Mutating a minibinder against a bacterial alpha/beta hydrolase

An arginine projected from a helix of the target, an alpha/beta hydrolase from a Magnetococcales bacterium, offering a positive tip and a long stem for hydrophobic packing. Nearby lay a second arginine, an exposed strand edge and a loop tryptophan.

Target sequence: MSLSNHLPLVVFSHGKEGTPWGGKIQRLTEVAQKQGFEVESIDYRDLTGAELRVERLIHRIPHDHPALVLVGSSMGGYQSIVASAVLRPRGLFLMAPAIGLETGEYAHSSPVPHASKMAIVHGWEDDVVAPEKVITFARLHRIPLTLLPDGHRLLEVIDEIAFLFSRFLETLSIGRGRV

Starting minibinder sequence: RITSPNAPDIDDDDDRQLYRAVMDAIDRSDRRRRGVRLVHVYVGEDRDGNEYLVADVTDRRGNEYRFLYRLVR

Co-folded model of the target and the binder:
Amino acid sequence: MSLSNHLPLVVFSHGKEGTPWGGKIQRLTEVAQKQGFEVESIDYRDLTGAELRVERLIHRIPHDHPALVLVGSSMGGYQSIVASAVLRPRGLFLMAPAIGLETGEYAHSSPVPHASKMAIVHGWEDDVVAPEKVITFARLHRIPLTLLPDGHRLLEVIDEIAFLFSRFLETLSIGRGRV
Amino acid sequence: RITSPNAPDIDDDDDRQLYRAVMDAIDRSDRRRRGVRLVHVYVGEDRDGNEYLVADVTDRRGNEYRFLYRLVR
Repeated sequence: MSLSNHLPLVVFSHGKEGTPWGGKIQRLTEVAQKQGFEVESIDYRDLTGAELRVERLIHRIPHDHPALVLVGSSMGGYQSIVASAVLRPRGLFLMAPAIGLETGEYAHSSPVPHASKMAIVHGWEDDVVAPEKVITFARLHRIPLTLLPDGHRLLEVIDEIAFLFSRFLETLSIGRGRV
Repeated sequence: RITSPNAPDIDDDDDRQLYRAVMDAIDRSDRRRRGVRLVHVYVGEDRDGNEYLVADVTDRRGNEYRFLYRLVR
């Protein structure tokens, strides 16, 4: 696999009940494409378990991609964190990631992220993934966290998320001047 | 760099204290009908190596407020 032939790539992982082309993903796809990123949104709807979804993510994406960005929402956020240990993305952008949950649904309550740049967006009214768990996670791993006036689905703040994602991609310095 | 000799101490291992610090920053910024648009939360450091939980609040009028909480073990 030649590094000189790669376009930068954003990979979306939707949440447990989501679809690969929900409103947030469509909006962020426009942001990524405007900055020269290719986009892949993986469909996980046929897999109910978080760990099977992690396996699909790891097997779908080249392990040495030089300009990879993983973006995940809720369970997709969990998946992106776990997969980052193998995929080693340049960017990890997490929306209401499923962390700090002790439901038996997730093999890791606090998975370790591995990326050059990371960002978390969370609703301070989220009653599914407690904001205190995300604040603690962000402190532990020194990840910048943005809290917004919304709940778990983050549907009232899509414009703010799009802005934050646009700025995040700019900090990676990988979308310009590709050959 | 961060300089805040009067920042209140919070236990860096206590989820509840971290959360309450961030909510306090929001509540102190939400003056009547102005509202809070977002809070940027991160770890900052001063010249002496003290670590702080930083809460940078932006209200709906674009005013910015910084709250500092010293992280202790």

All structures and binding effects described here were computational predictions, not measurements. The binder had 73 residues, so every residue numbered above that belongs to the target.

Initially, the binder's Leu18, Val43 and Leu71 lay against the helical arginine, Arg139, and Glu51 formed a salt bridge with Arg142. Val39 and Val41 paired through their backbones with the target's Leu147 and Leu145, while Ile26 and Val36 rested on Trp124. Each design was compared with the parent sequence, the best found up to that point.

Lysine in place of Glu51, on the binder's second strand, greatly decreased predicted affinity. The salt bridge with Arg142 gave way to a complex that could not be modelled reliably, probably because one positive charge now faced another. The mutation was dropped.

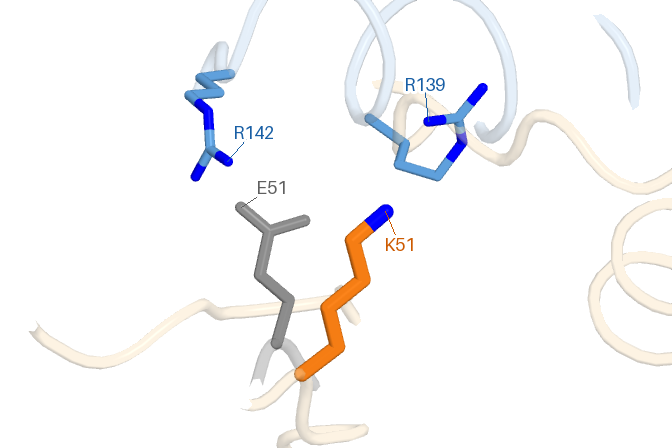
Lysine in place of Glu51, laid onto the parent's pose near Arg139 and Arg142, with the old side chain gray, the new one orange and target residues blue. These views use one predicted model apiece and draw its polar contacts as dashes; the text counts only contacts that most of the models share.

Aspartate in place of Glu51, with glutamate in place of Arg60, made no real difference to computed binding. The shorter acid still bridged to Arg142, suggesting that charge mattered more than length, and loop position 60 gave up only a glancing contact with Pro149. The parent sequence stayed.

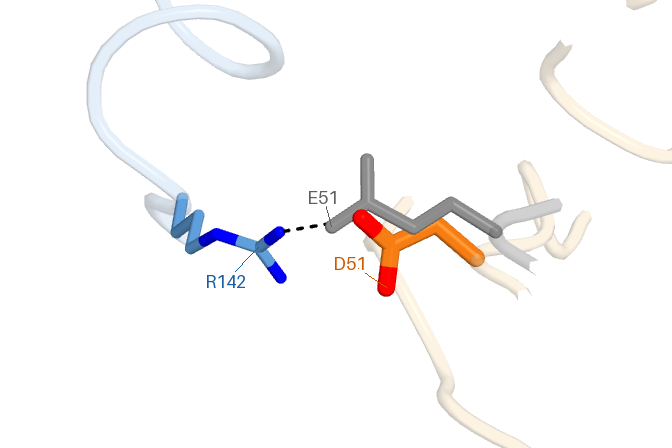
Aspartate in place of Glu51, beside the target's Arg142.

Proline in place of Asp12, with serine in place of Leu38, probably left the binder holding the target more tightly. The loop aspartate had only grazed Arg139, whereas proline lay against it and hydrogen-bonded to it through the backbone; neighboring Asp13 gained a salt bridge to it too. On the first strand, position 38 remained peripheral, and Arg37 lost its bridge to the target's Glu160. The closer hold on Arg139 was a plausible cause, though neither mutation was tested alone. Both entered the parent sequence.

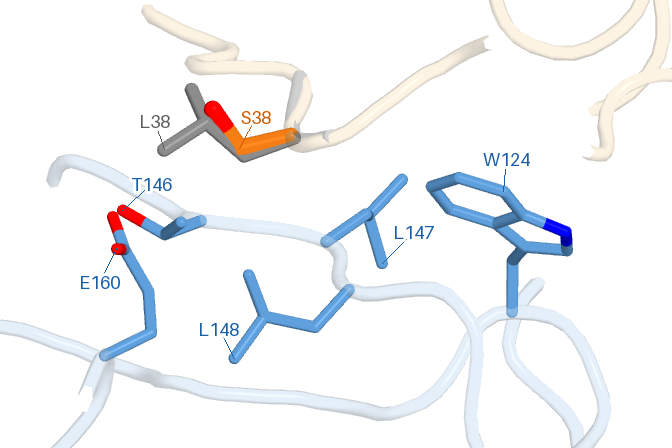
Serine in place of Leu38, near the target's Trp124, Thr146, Leu147, Leu148 and Glu160.

With glutamate in place of Asp15, on the binder's first helix, predicted binding was better. Aspartate had hydrogen-bonded to Thr136; glutamate instead lay along Glu132 and Lys133 and formed a salt bridge with the lysine. Its extra methylene probably made that charge easier to reach. Val43 also settled against Arg142. The mutation was kept.

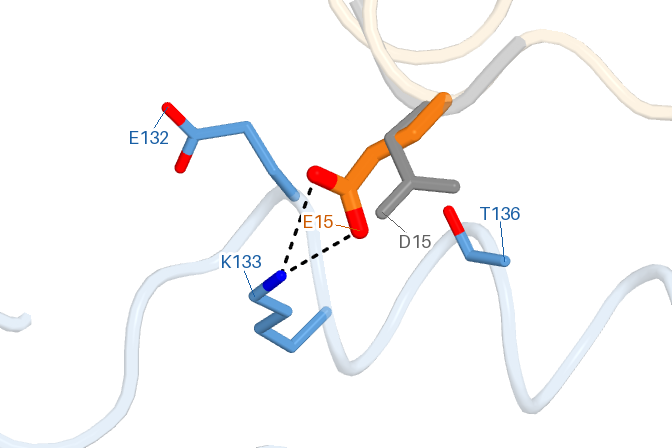
Glutamate in place of Asp15, with the target's Glu132, Lys133 and Thr136.

When alanine in place of Ser4, glutamate in place of Asp9, threonine in place of Asp59 and proline in place of Leu68 were introduced together, computed binding improved. None of these positions touched the target steadily before or after, so their own contacts did not explain the gain. The binder's Leu53 and Leu71 now leaned on Arg139, perhaps through a small shift in the fold. All four mutations were carried forward.

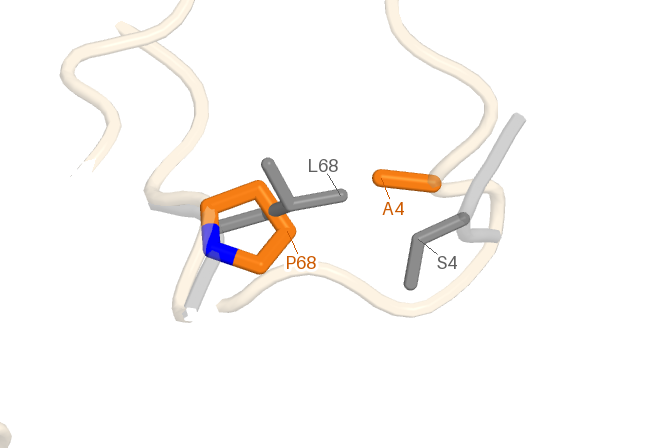
Alanine in place of Ser4 and proline in place of Leu68, with no target residue close enough to draw.

With glutamate in place of Ser38, the binder appeared in the prediction to match the parent sequence. Both side chains merely brushed Thr146, Leu147 and Leu148, so the new charge seemed to find no partner. Serine stayed.

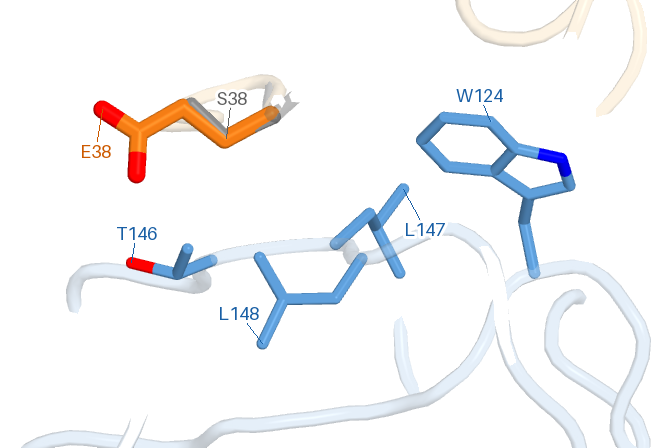
Glutamate in place of Ser38, near the target's Trp124, Thr146, Leu147 and Leu148.

Aspartate in place of Pro12, with leucine in place of Ile26, sharply lowered predicted affinity. Helical position 26 still rested on Trp124, but position 12 let go of Arg139, as did Asp13 and Leu71. The binder's Ile10 moved against Thr136, Arg139 and Leu140, suggesting a rearranged loop that compensated poorly. Neither mutation was kept.

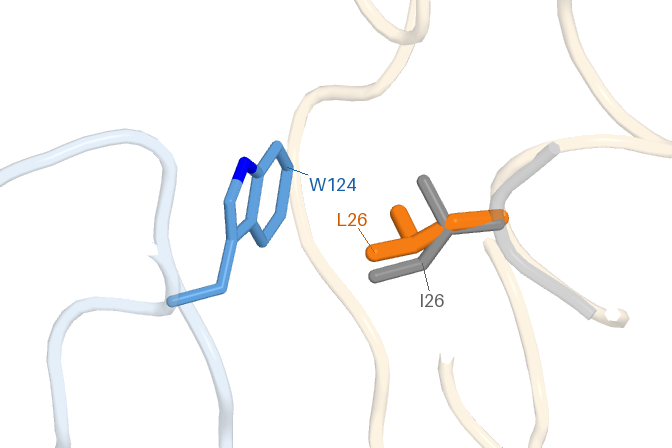
Leucine in place of Ile26, against the target's Trp124.

Tyrosine in place of Glu15, valine in place of Leu18, isoleucine in place of Val39 and tyrosine in place of Glu51 together brought a large loss in computed binding. No dependable complex emerged. The tyrosines removed the acids that had paired with Lys133 and Arg142, and valine shortened a side chain lying on Thr136 and Arg139; the backbone bond from position 39 to Leu147 could not be assessed. No one mutation could be blamed, and all were discarded.

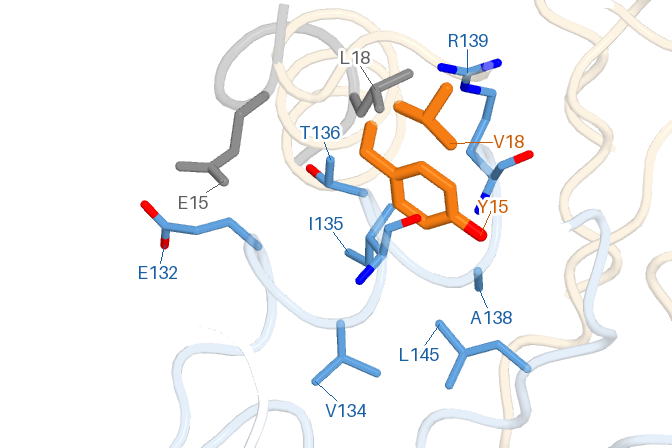
Tyrosine in place of Glu15 and valine in place of Leu18, laid onto the parent's pose near the target's Glu132, Ile135, Thr136 and Arg139.

Threonine in place of Pro12, with asparagine in place of Val36, probably weakened binding. Threonine kept the backbone bond to Arg139 and exchanged proline's packing for further hydrogen bonding. Asparagine still touched Trp124 from its loop, but a polar amide may have suited the indole ring less than valine did. The parent sequence was retained.

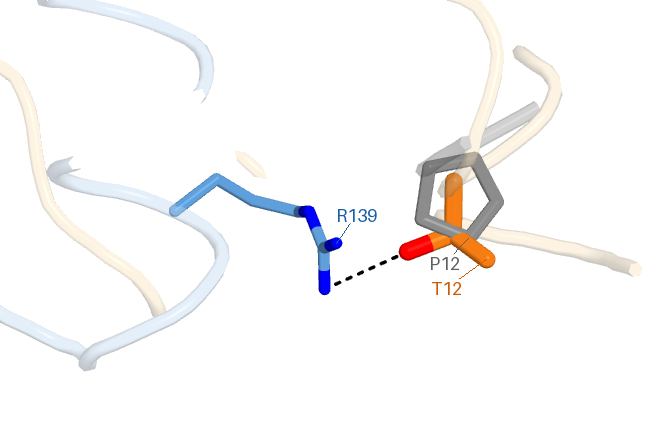
Threonine in place of Pro12, beside the target's Arg139.

With tryptophan in place of Ile26, methionine in place of Arg33, phenylalanine in place of Val36 and glutamine in place of Glu51, predicted binding was poorer. Position 26 stayed on Trp124, but phenylalanine shifted from it to Pro149, and methionine lost the arginine's faint contact with it. Neutral glutamine only skimmed Arg142, and Tyr19 left the target's Pro131. The missing salt bridge and the added bulk were both possible causes. The set was dropped.

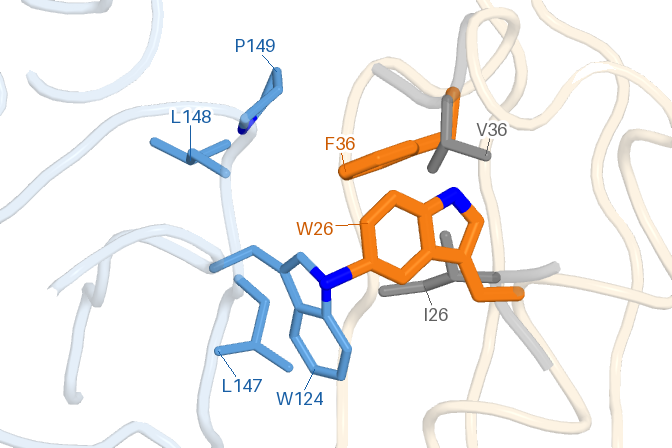
Phenylalanine in place of Val36 and tryptophan in place of Ile26, near the target's Trp124, Leu147, Leu148 and Pro149.

When threonine in place of Asp13 and tyrosine in place of Val39 were introduced, computed binding declined steeply. Tyrosine preserved the backbone bond to Leu147 and reached Trp124. Threonine, however, lost the salt bridge to Arg139, and Leu53 and Leu71 also came away from that arginine. Either the lost charge or the bulky ring could have unsettled the interface. Neither was adopted.

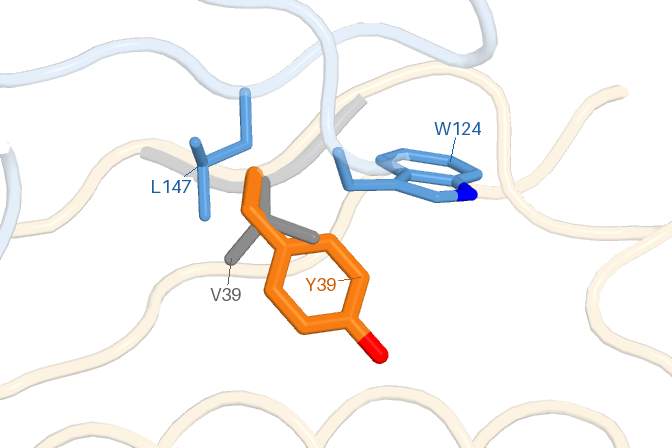
Tyrosine in place of Val39, with the target's Trp124 and Leu147.

With aspartate in place of Arg33 and asparagine in place of Leu53, the binder was predicted to underperform the parent sequence. Loop position 33 surrendered only a marginal contact with Trp124. On the second strand, asparagine hardly reached Arg139, where leucine had packed, and Leu71 lost contact as well. Thinner hydrophobic cover on the arginine's stem seemed the likelier cause. Both mutations were set aside.

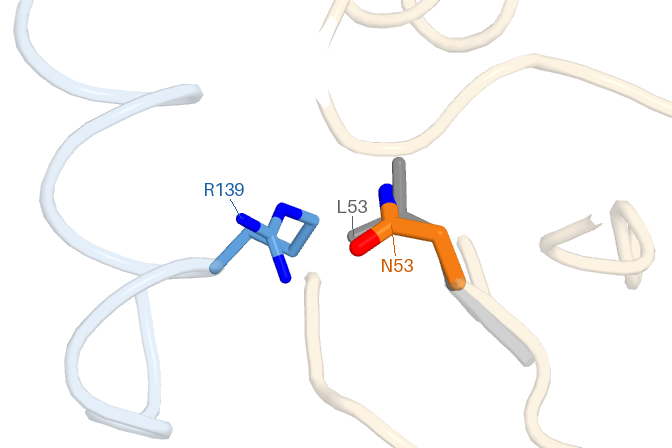
Asparagine in place of Leu53, near the target's Arg139.

Lysine in place of Pro12 did not appreciably alter predicted affinity. Like proline, it lay against Arg139 and bonded to it through the backbone, so the ring was apparently not essential. The binder's Arg73 no longer sat close to the like charge of Arg139. Proline stayed.

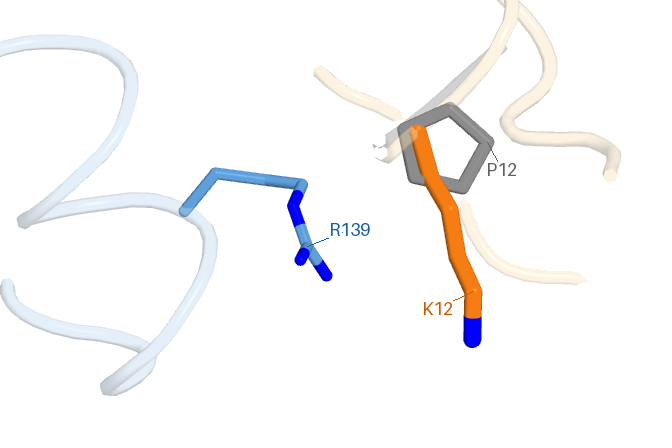
Lysine in place of Pro12, against the target's Arg139.

Arginine in place of Glu45, on the first strand, made little difference to computed complex formation. A salt bridge with Arg142 became a meeting of like charges, so the contacts did not account for the result. Glu51 may have been the more important partner for that arginine. The parent sequence was unchanged.

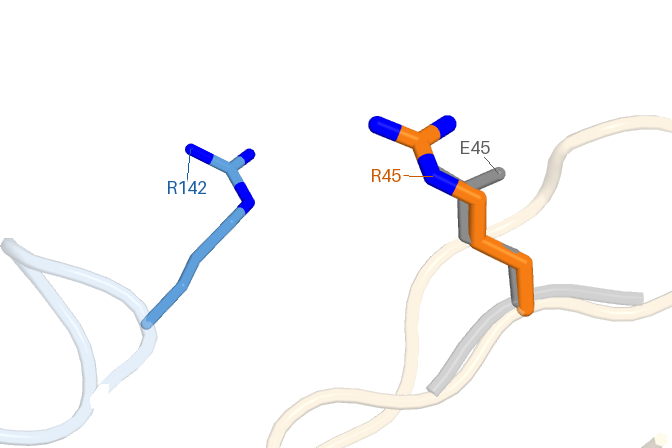
Arginine in place of Glu45, near the target's Arg142.

Isoleucine in place of Leu18, with isoleucine in place of Val43, probably left the binder holding less tightly. Position 18 moved from Thr136 and Arg139 to Ile135, while position 43 kept Arg139 but lost Arg142. Leu53 and Leu71 also left Arg139. Both replacements were hydrophobic, which suggested that shape mattered in this cluster. Neither was kept.

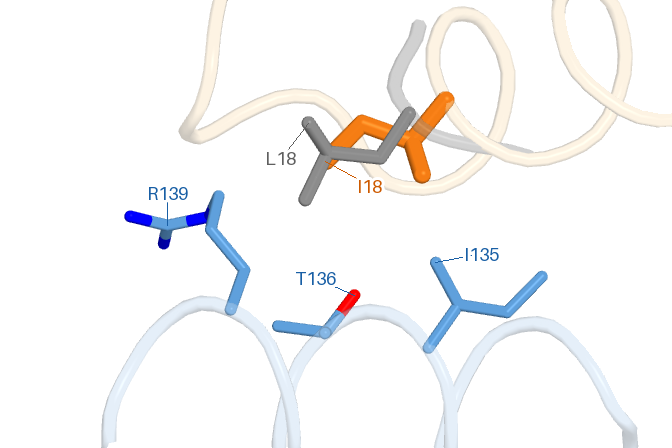
Isoleucine in place of Leu18, with the target's Ile135, Thr136 and Arg139.

With alanine in place of Pro5, aspartate in place of Pro12, aspartate in place of Glu15 and phenylalanine in place of Tyr69, binding was likely to be poorer. Positions 5 and 69 stayed clear of the target. This time Asp12 kept proline's contacts with Arg139, but Asp13 and Leu53 lost theirs. Asp15 traded packing on Glu132 and Lys133 for Thr136 yet still bridged to the lysine, so that bridge alone probably did not explain glutamate's earlier advantage. The set was rejected.

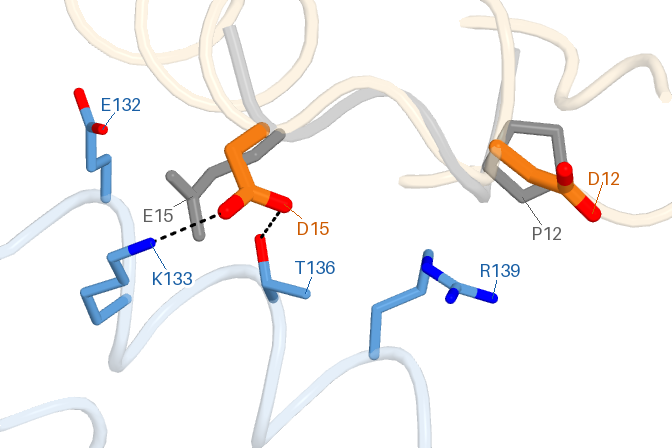
Aspartates in place of Glu15 and Pro12, with the target's Glu132, Lys133, Thr136 and Arg139.

When aspartate in place of Glu15, aspartate in place of Leu18, tyrosine in place of Arg34 and arginine in place of Tyr42 were combined, predicted binding fell sharply. Asp15 lost Lys133 and rested on Thr136. Asp18 hydrogen-bonded to Thr136 and bridged to Arg139, but Asp13's bridge and Pro12's packing there disappeared. Tyrosine forfeited the loop arginine's salt bridges to Glu125 and Glu156 and its hold on Pro149, while position 42 remained out of contact. The new bridge apparently could not offset these losses, and the mutations were dropped.

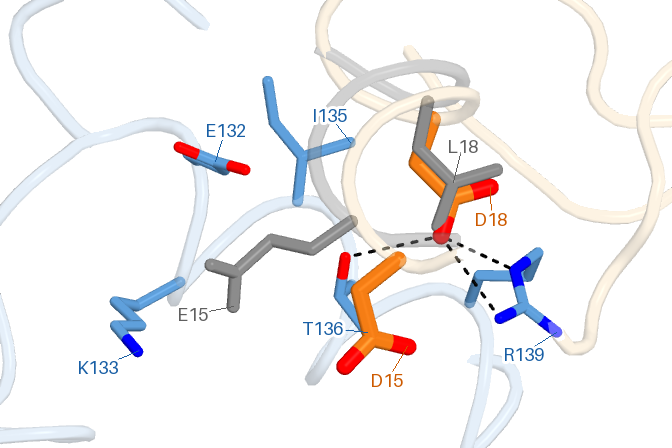
Aspartates in place of Leu18 and Glu15, near the target's Glu132, Lys133, Ile135, Thr136 and Arg139.

The best design overall was the fifth, carrying Ala4, Glu9, Pro12, Glu15, Ser38, Thr59 and Pro68. It was predicted to bind far better than the starting minibinder, with a confidently modelled interface.

Final sequence: RITAPNAPEIDPDDERQLYRAVMDAIDRSDRRRRGVRSVHVYVGEDRDGNEYLVADVTTRRGNEYRFPYRLVR

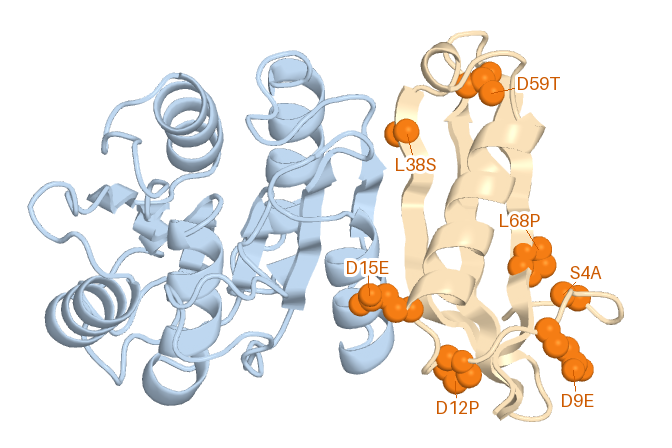
The final complex, with the target pale blue, the binder pale orange and side chains that differ from the start as orange spheres.

The predictions favored a binder that surrounded the target's Arg139, with a backbone hydrogen bond from position 12 (proline or lysine), an acid at 13, and hydrophobic packing from Leu18, Val43, Leu53 and Leu71. They also favored glutamate at 15 facing Lys133 and either acid at 51 facing Arg142. The best design kept backbone pairing from Val39 and Val41 to the target's strand edge, Tyr19 and Val22 on its helix, compact hydrophobic residues at 26 and 36 on Trp124, and Arg34 beside Glu125 and Glu156. Positions 38 and 45 tolerated changes of charge.

The clearest thing to avoid was lysine at 51. Designs that removed the acid at 13 or the arginine at 34, reshaped or made polar the cluster around Arg139, or placed large aromatics near Trp124 also had weaker predicted binding, although those mutations were only tested in combination.